The target is a bacterial GGDEF domain-containing protein, and the starting design is a helical minibinder of 74 residues.

Target sequence: MASTSFYEQGSKLLTPSAFEFVLDTELKRAVRSQSFLTLVVLEAAREWDGMTVTADDGTVHEVAQIIGREVRDTDLLGHTDRGTVALVLLDADFEHSTRVIDRLISRIENYEFPTALRVAVGAACYPTHAVDAETLKRQAMSRPIAQWRGGPSHDRTSDRN

Starting binder: MSRSPALRLRYFWMHRAALAIDDPATRRRLFELLDRAFATDDPDEAERLRREFEAELGRNSPRARRLLRRFLRR

Structure prediction before any mutation:
């Protein structure tokens, strides 16, 4: 087991392969025990010159840090694709998971990113939305719960008056 | 890794519990115990090393040991 690294260097952010392994294996356990499992997918993008551009790794790491402050050590966070962070909430039905997601959204909305940022959040719950890992991921990515834009304001003086 | 998914998941959760320990010397000892426990083919030695891991973990974080035991029993 010493030959396997689960995390990206300097973080508790699971590598794509580690996240896939843990999600698949924990989902199998949830099926056996008839437990809930929720997958949350957060896609970060910048708007630049009228186009949506995938967020860079630095921005993704900032988002991951915000999430990491709001979740338990038992919640699993992975850097699953460019611009994308995924979160597994163990033993959490969709209603419980929605409350966690609302808290994450609030923290991200209140964070001052150096550039305007758009974050899309989707979620899917076993067994509510899917019964296998592939379908769960697909459902989480196709069911946006929220989209918002963060970033500095250009006209803060007029807002104060 | 040639072991079953269940054994790999057990290693994952034990490794994660050790990451919660702030003291670097303790954390290193926990990783050494873990790697030895999963490398040996002797089941009695493996069980002894896993028990030593849990004892060391519990001395440094009783909460981390309780959480680990809960996950391993699932």
């Amino acid at each position: 087991m010493a030959s396997t690294s689960f995390y990206e260097q300097g973080s508790k952010l699971l590598t794509p392969s580690a996240f896939e392994f843990v999600l698949d294996t924990e989902l199998k356990r949830a099926v056996r025990s008839q437990s809930f499992l929720t997958l949350v997918v957060l896609e970060a993008a910048r708007e630049w010159d009228g186009m949506t551009v995938t967020a860079d790794d630095g921005t993704v790491h900032e988002v991951a840090q915000i999430i990491g402050r709001e979740v338990r050590d038992t919640d699993l966070l992975g850097h699953t694709d460019r611009g994308t962070v995924a979160l597994v909430l163990l033993d959490a039905d969709f209603e419980h998971s929605t409350r966690v997601i609302d808290r994450l959204i609030s923290r991200i909305e209140n964070y001052e990113f150096p550039t305007a940022l758009r974050v899309a959040v989707g979620a899917a719950c076993y067994p509510t939305h899917a019964v296998d890992a592939e379908t769960l991921k697909r459902q989480a990515m196709s069911r946006p719960i929220a989209q918002w834009r963060g970033g500095p304001s250009h006209d803060r003086t007029s807002d104060r008056n | 890794m040639s072991r079953s998914p269940a054994l790999r998941l057990r290693y994952f959760w034990m490794h994660r519990a050790a990451l919660a320990i702030d003291d670097p010397a303790t954390r290193r000892r926990l990783f050494e115990l873990l790697d030895r426990a999963f490398a040996t083919d002797d089941p009695d030695e493996a069980e002894r090393l896993r028990r030593e891991f849990e004892a060391e973990l519990g001395r440094n974080s009783p909460r981390a040991r309780r959480l680990l035991r809960r996950f391993l029993r699932r």

The binder leans mainly on its first helix. Its F12 sits among the target's F6, L14, V22 and L76, while its W13 hydrogen-bonds to E26 and rests on T74, L76 and L90. Binder R8 and L9 lie along the target helix bearing F21, T25 and E26, and binder R16 hydrogen-bonds to target Y7 and the backbone of D73 and D75. Near the binder's C-terminus, F71 and R74 extend the interface.

Every structure and effect described here comes from computational prediction, not measurement. Each candidate adds mutations to the incumbent, the best binder so far, and is compared with it.

## Candidate 1: H15Q

Is H15Q expected to keep, gain or lose binding to the target?

Prediction: It is likely to lose a great deal. In the incumbent, H15 on helix 1 only grazes the target's F6 and Y7, yet the variant has no reliable placement on the target. So light a contact does not explain the loss.

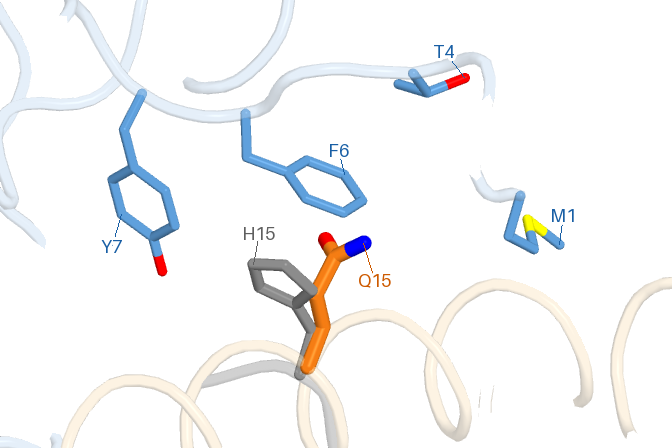
H15Q laid onto the earlier pose near target F6 and Y7, with the old side chain gray, the new one orange and target residues blue. The close-ups each come from a single predicted structure, whose polar contacts are dashed; the text counts only contacts that most of the models share.

## Candidate 2: R3L, P5M, L19F, R74E

Might this variant be expected to bind more poorly?

Prediction: Yes, much more poorly, and its position becomes uncertain. Binder R3 has no lasting contact, P5 brushes target F21 and T25, and L19 rests on target Y7. R74E puts a negative charge where a salt bridge to target E26 stood. Repulsion is plausible, but any of the mutations could contribute.

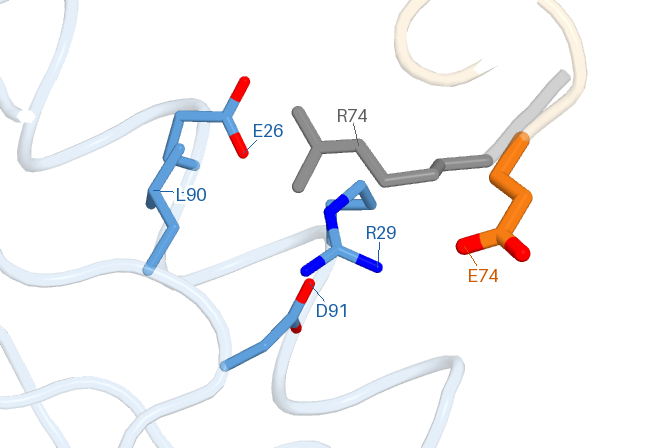
R74E laid onto the earlier pose near target E26, R29, L90 and D91.

## Candidate 3: F71M

Does F71M lose affinity for the target?

Prediction: No, it gains affinity and becomes the incumbent. On helix 4, F71 touches the target's T74 and L90. Methionine keeps only T74, but the binder's L67 now reaches that threonine too. A flexible side chain may let the helix settle more comfortably than a rigid ring does.

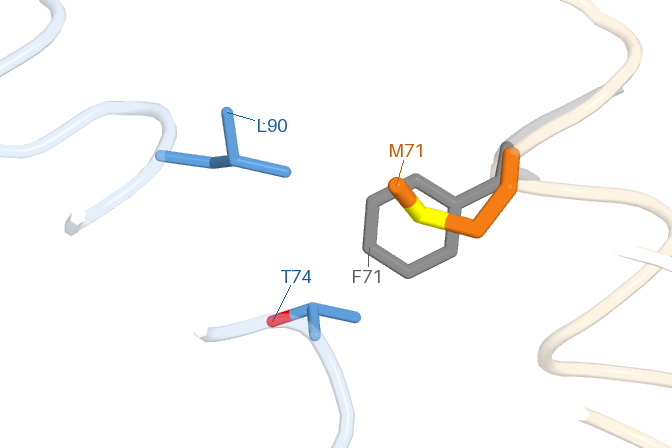
F71M beside target T74 and L90.

## Candidate 4: L9A, D35E, A39V, L67M

Do these mutations weaken the interaction with the target?

Prediction: Yes, severely, leaving no dependable binding geometry. L9A removes most of a side chain that covers target T25 and E26. The other mutations alter the binder's contacts with target A2 (from D35), M1 (faintly, from A39) and T74 (from L67). Their effects cannot be separated.

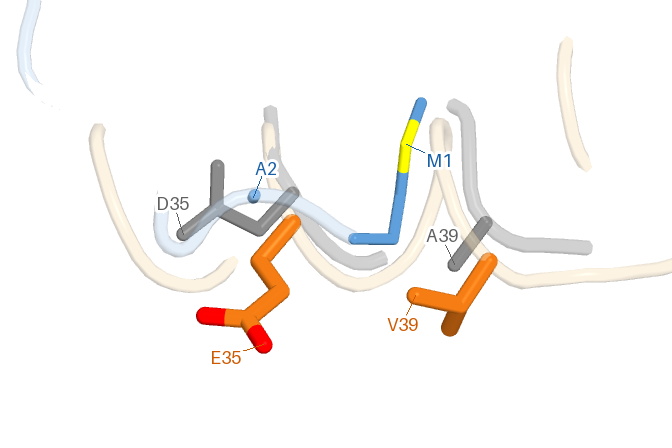
D35E and A39V laid onto the earlier pose near target M1 and A2.

## Candidate 5: L9Q

Is L9Q expected to enhance or reduce affinity?

Prediction: It should reduce it sharply, and the binder no longer docks convincingly. Leucine lies against the target's T25 and E26. Although both are polar, their carbon atoms offer a packing surface that glutamine probably covers less well.

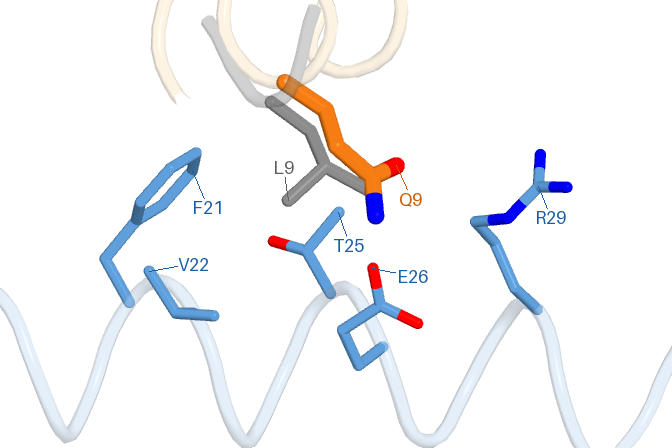
L9Q laid onto the earlier pose near target F21, T25, E26 and R29.

## Candidate 6: F12W

Is F12W likely to keep, gain or lose binding?

Prediction: It is likely to lose much of it, with no clear pose emerging. F12 occupies the hydrophobic pocket formed by target F6, L14, V22 and L76. Tryptophan is also aromatic, but its larger ring system may not fit.

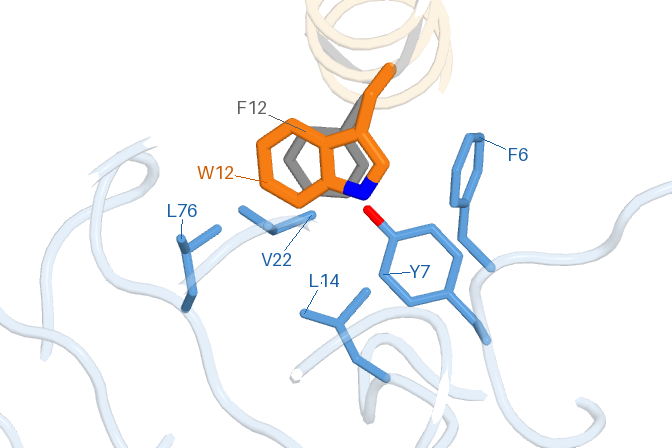
F12W laid onto the earlier pose among target F6, Y7, L14, V22 and L76.

## Candidate 7: D44G

Might D44G be expected to bind more poorly?

Prediction: No, binding should be similar, and the incumbent stays. This position on helix 3 makes no persistent contact with the target as either aspartate or glycine.

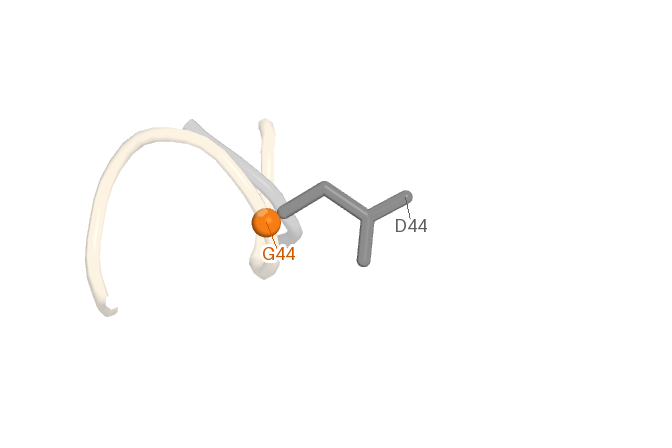
D44G, with no target residue close enough to draw.

## Candidate 8: L9Q, F12I, R16V, R73Q

Does this variant lose affinity?

Prediction: Yes, a large loss, with no trustworthy placement. L9Q is already unfavorable alone. F12I removes the ring from the pocket, and valine cannot reproduce R16's hydrogen bonds to target Y7, D73 and D75. Binder R73 has no regular contact to lose. The blame cannot be apportioned.

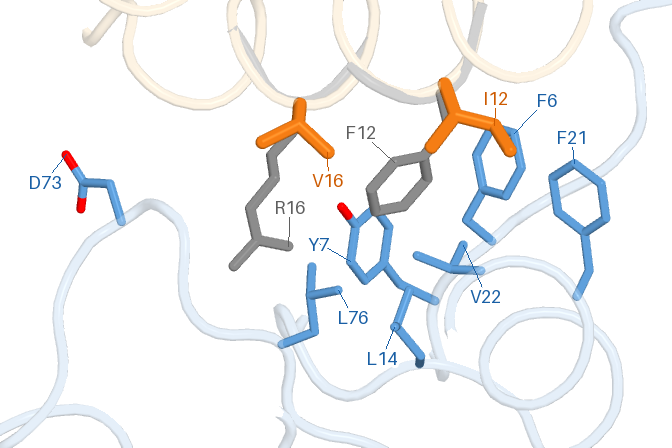
F12I and R16V laid onto the earlier pose near target F6, Y7, L14, V22, D73 and L76.

## Candidate 9: F12M

Does F12M weaken the interaction?

Prediction: Yes, greatly. Methionine keeps target F6, V22 and L76 and adds Y7, but misses L14. The binder's L9 also leaves target E26, and its R16 loses the hydrogen bond to Y7. The pocket seems to need phenylalanine's shape as well as its hydrophobicity.

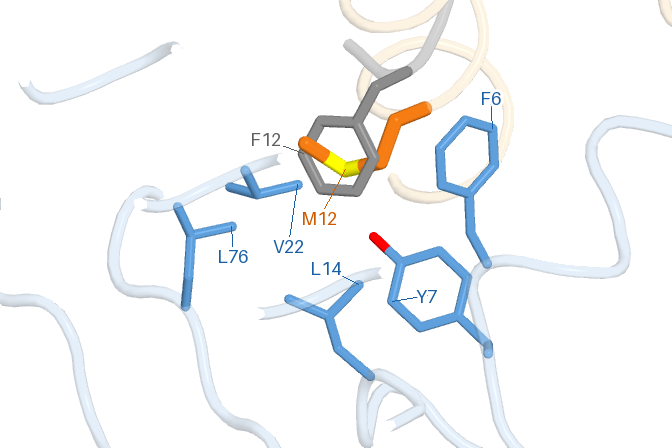
F12M among target F6, Y7, L14, V22 and L76.

## Candidate 10: L9Y, H15Q, R16H, A20F

Is this combination expected to enhance or reduce affinity?

Prediction: It should enhance it, and all four mutations pass into the new incumbent. Y9 keeps leucine's contacts with target T25 and E26, extends to F21 and R29, and hydrogen-bonds to E26 and R29. A ring with a polar tip plausibly suits this partly charged surface.

Where H15 rested on target F6, Q15 hydrogen-bonds to that residue's backbone and touches Y7. H16 retains arginine's bonds to Y7 and the D73 backbone, but not D75. F20 reaches target D73, which alanine did not.

Elsewhere, binder F12 gains Y7, and D35 and F38 engage target T4. The binder's Y11, L67 and R74 give up packing on F6, T74 and R29, respectively. No single mutation can claim the gain. H15Q fared badly alone in the starting design, so its effect may depend on its neighbors.

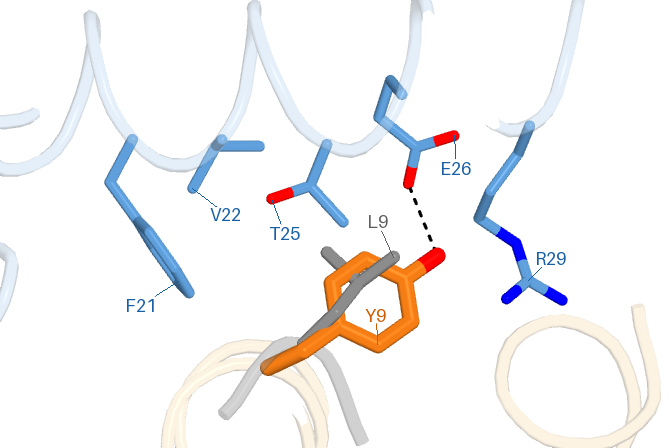
L9Y beside target F21, V22, T25, E26 and R29.

## Candidate 11: F12W

In this incumbent, is F12W expected to keep, gain or lose binding?

Prediction: It is likely to lose binding. Tryptophan hydrogen-bonds to target Y7 and reaches E26, but loses L14. Its neighbor W13 comes off target T74 and L90, and binder D35 loses its bond to T4. The larger ring appears to disturb the surrounding fit.

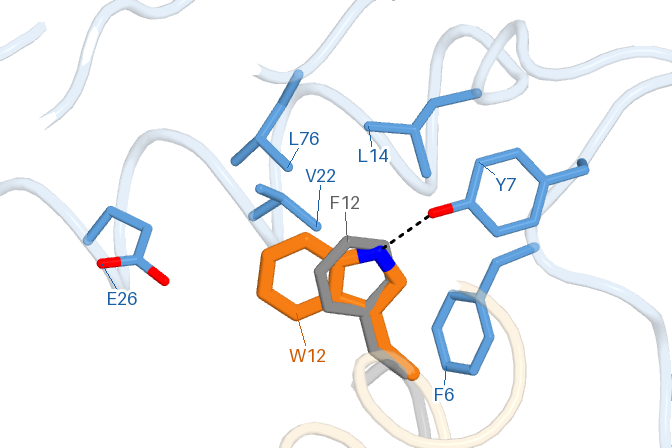
F12W among target F6, Y7, L14, V22, E26 and L76.

## Candidate 12: R8L, H16K, T26V, M71R

Might this variant be expected to bind more poorly?

Prediction: Yes, far more poorly. L8 still touches target F21, and binder position 26 stays clear of the target. K16 keeps the D73 backbone bond and touches L76, but loses Y7, as do binder F12 and Q15. Q15 also loses its bond to F6. R71 trades target T74 for a salt bridge to E26 and a backbone-mediated bond with R29, whose positive charge is close by. Disruption around Y7 and charge repulsion are both possible causes.

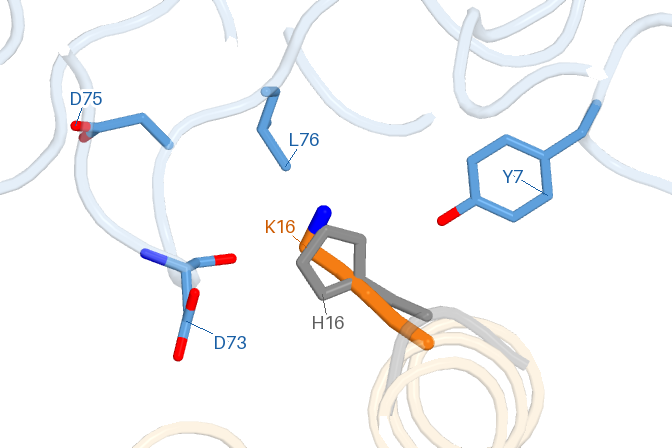
H16K beside target Y7, D73, D75 and L76.

## Candidate 13: R8G, W13Y, Q15L, F38Y

Does this variant lose affinity?

Prediction: Yes, heavily, and no credible pose remains. Glycine removes the side chain resting on target F21, and leucine cannot make Q15's bond to the F6 backbone. Tyrosine shrinks the ring at position 13, which spans target E26, T74, L76 and L90, while F38Y adds a hydroxyl near target T4. Any of these could matter.

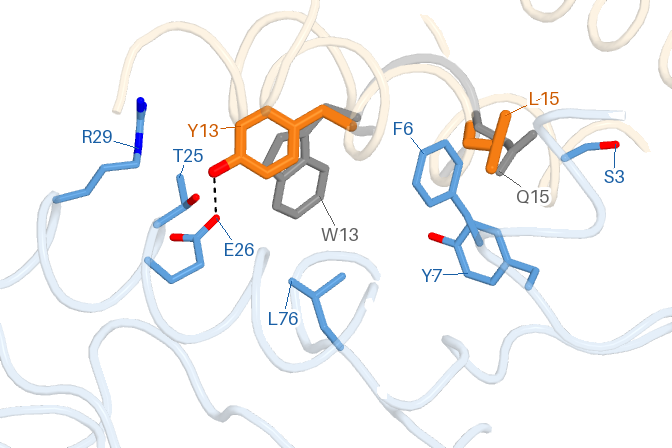
W13Y and Q15L laid onto the earlier pose near target F6, Y7, E26 and L76.

## Candidate 14: L67K

Does L67K weaken the interaction?

Prediction: Yes, it does. L67 on helix 4 now lies against target D73, and lysine keeps that contact while adding a salt bridge. However, the binder's R63 and R70 lose their own bridges to D73, and new contacts with target K12 and R32 do not compensate. The lysine probably competes for an aspartate that is already paired.

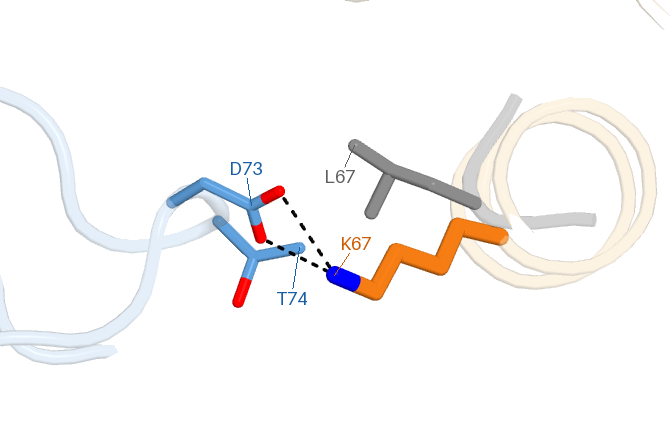
L67K beside target D73 and T74.

## Candidate 15: H16T

Is H16T expected to enhance or reduce affinity?

Prediction: It should reduce it greatly. Threonine still hydrogen-bonds to target Y7 but seems too short to reach the D73 backbone. Binder W13 also loses E26 and L90, and R70 loses its bridge to D73. Position 16 may steady the interface by holding both target loops at once.

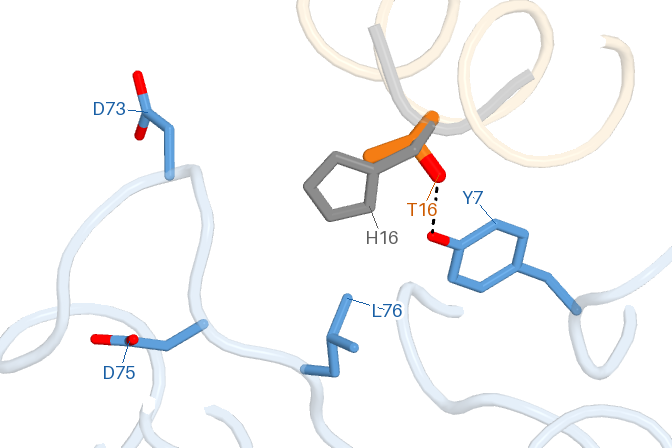
H16T beside target Y7, D73, D75 and L76.

## Candidate 16: I21V

Is I21V likely to keep, gain or lose binding?

Prediction: It is likely to keep it, and the incumbent stands. Neither side chain at this loop position consistently touches the target.

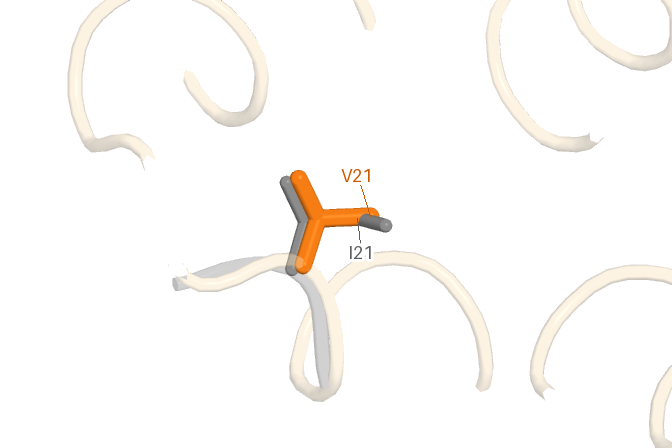
I21V, with no target residue within drawing range.

## Candidate 17: T40S

Might T40S be expected to bind more poorly?

Prediction: No, binding should be similar, so the mutation is not adopted. This loop position has no stable target contact before or after. Binder F12 and Q15 stop packing on target Y7, apparently at little cost.

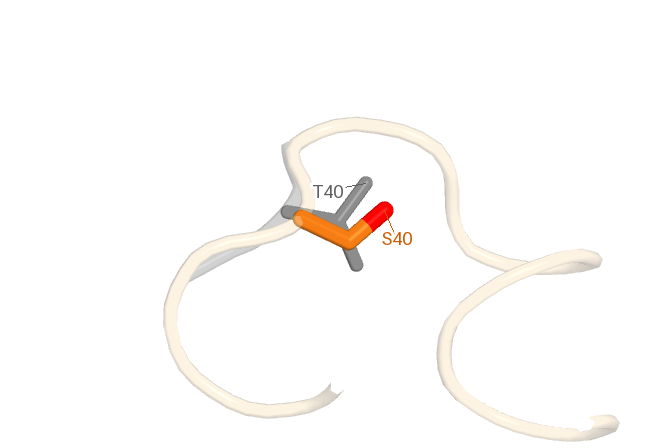
T40S, with no target residue near enough to show.

## What the target wants

The best design is candidate 10, which carries L9Y, H15Q, R16H, A20F and F71M. It has a confidently modelled interface and is predicted to bind far better than the start.

Final binder: MSRSPALRYRYFWMQHAALFIDDPATRRRLFELLDRAFATDDPDEAERLRREFEAELGRNSPRARRLLRRMLRR

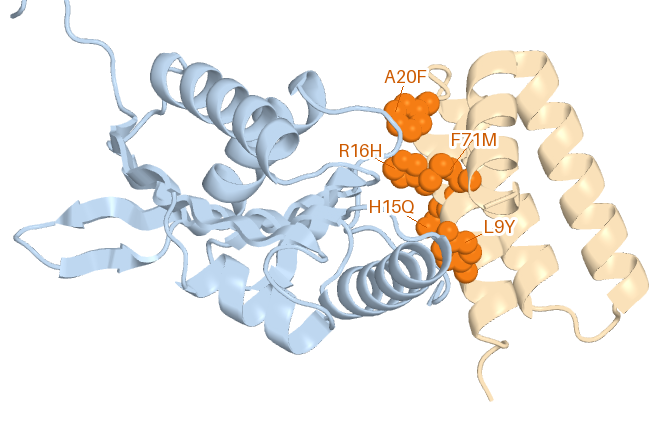
The final complex, with the target pale blue, the binder pale orange and side chains that differ from the start as orange spheres.

The predictions favor an interface built on helix 1. Binder position 12 wants phenylalanine, since both tryptophan and methionine lose target L14 and fare worse. Position 9 seems to want a substantial hydrophobic body, with tyrosine also offering bonds to target E26 and R29. Position 16 appears to need a polar side chain that reaches both target Y7 and the D73 backbone, as histidine and arginine do. W13, Q15 and F20 make contacts in the best design, though their separate contributions are untested.

On helix 4, the predictions favor methionine over phenylalanine at 71, and leucine over lysine at 67, where R63 and R70 already pair with target D73. They argue against glutamine at 9, threonine at 16 and extra charge that displaces existing salt bridges. The mutations tried at 21, 40 and 44, away from the interface, make little predicted difference.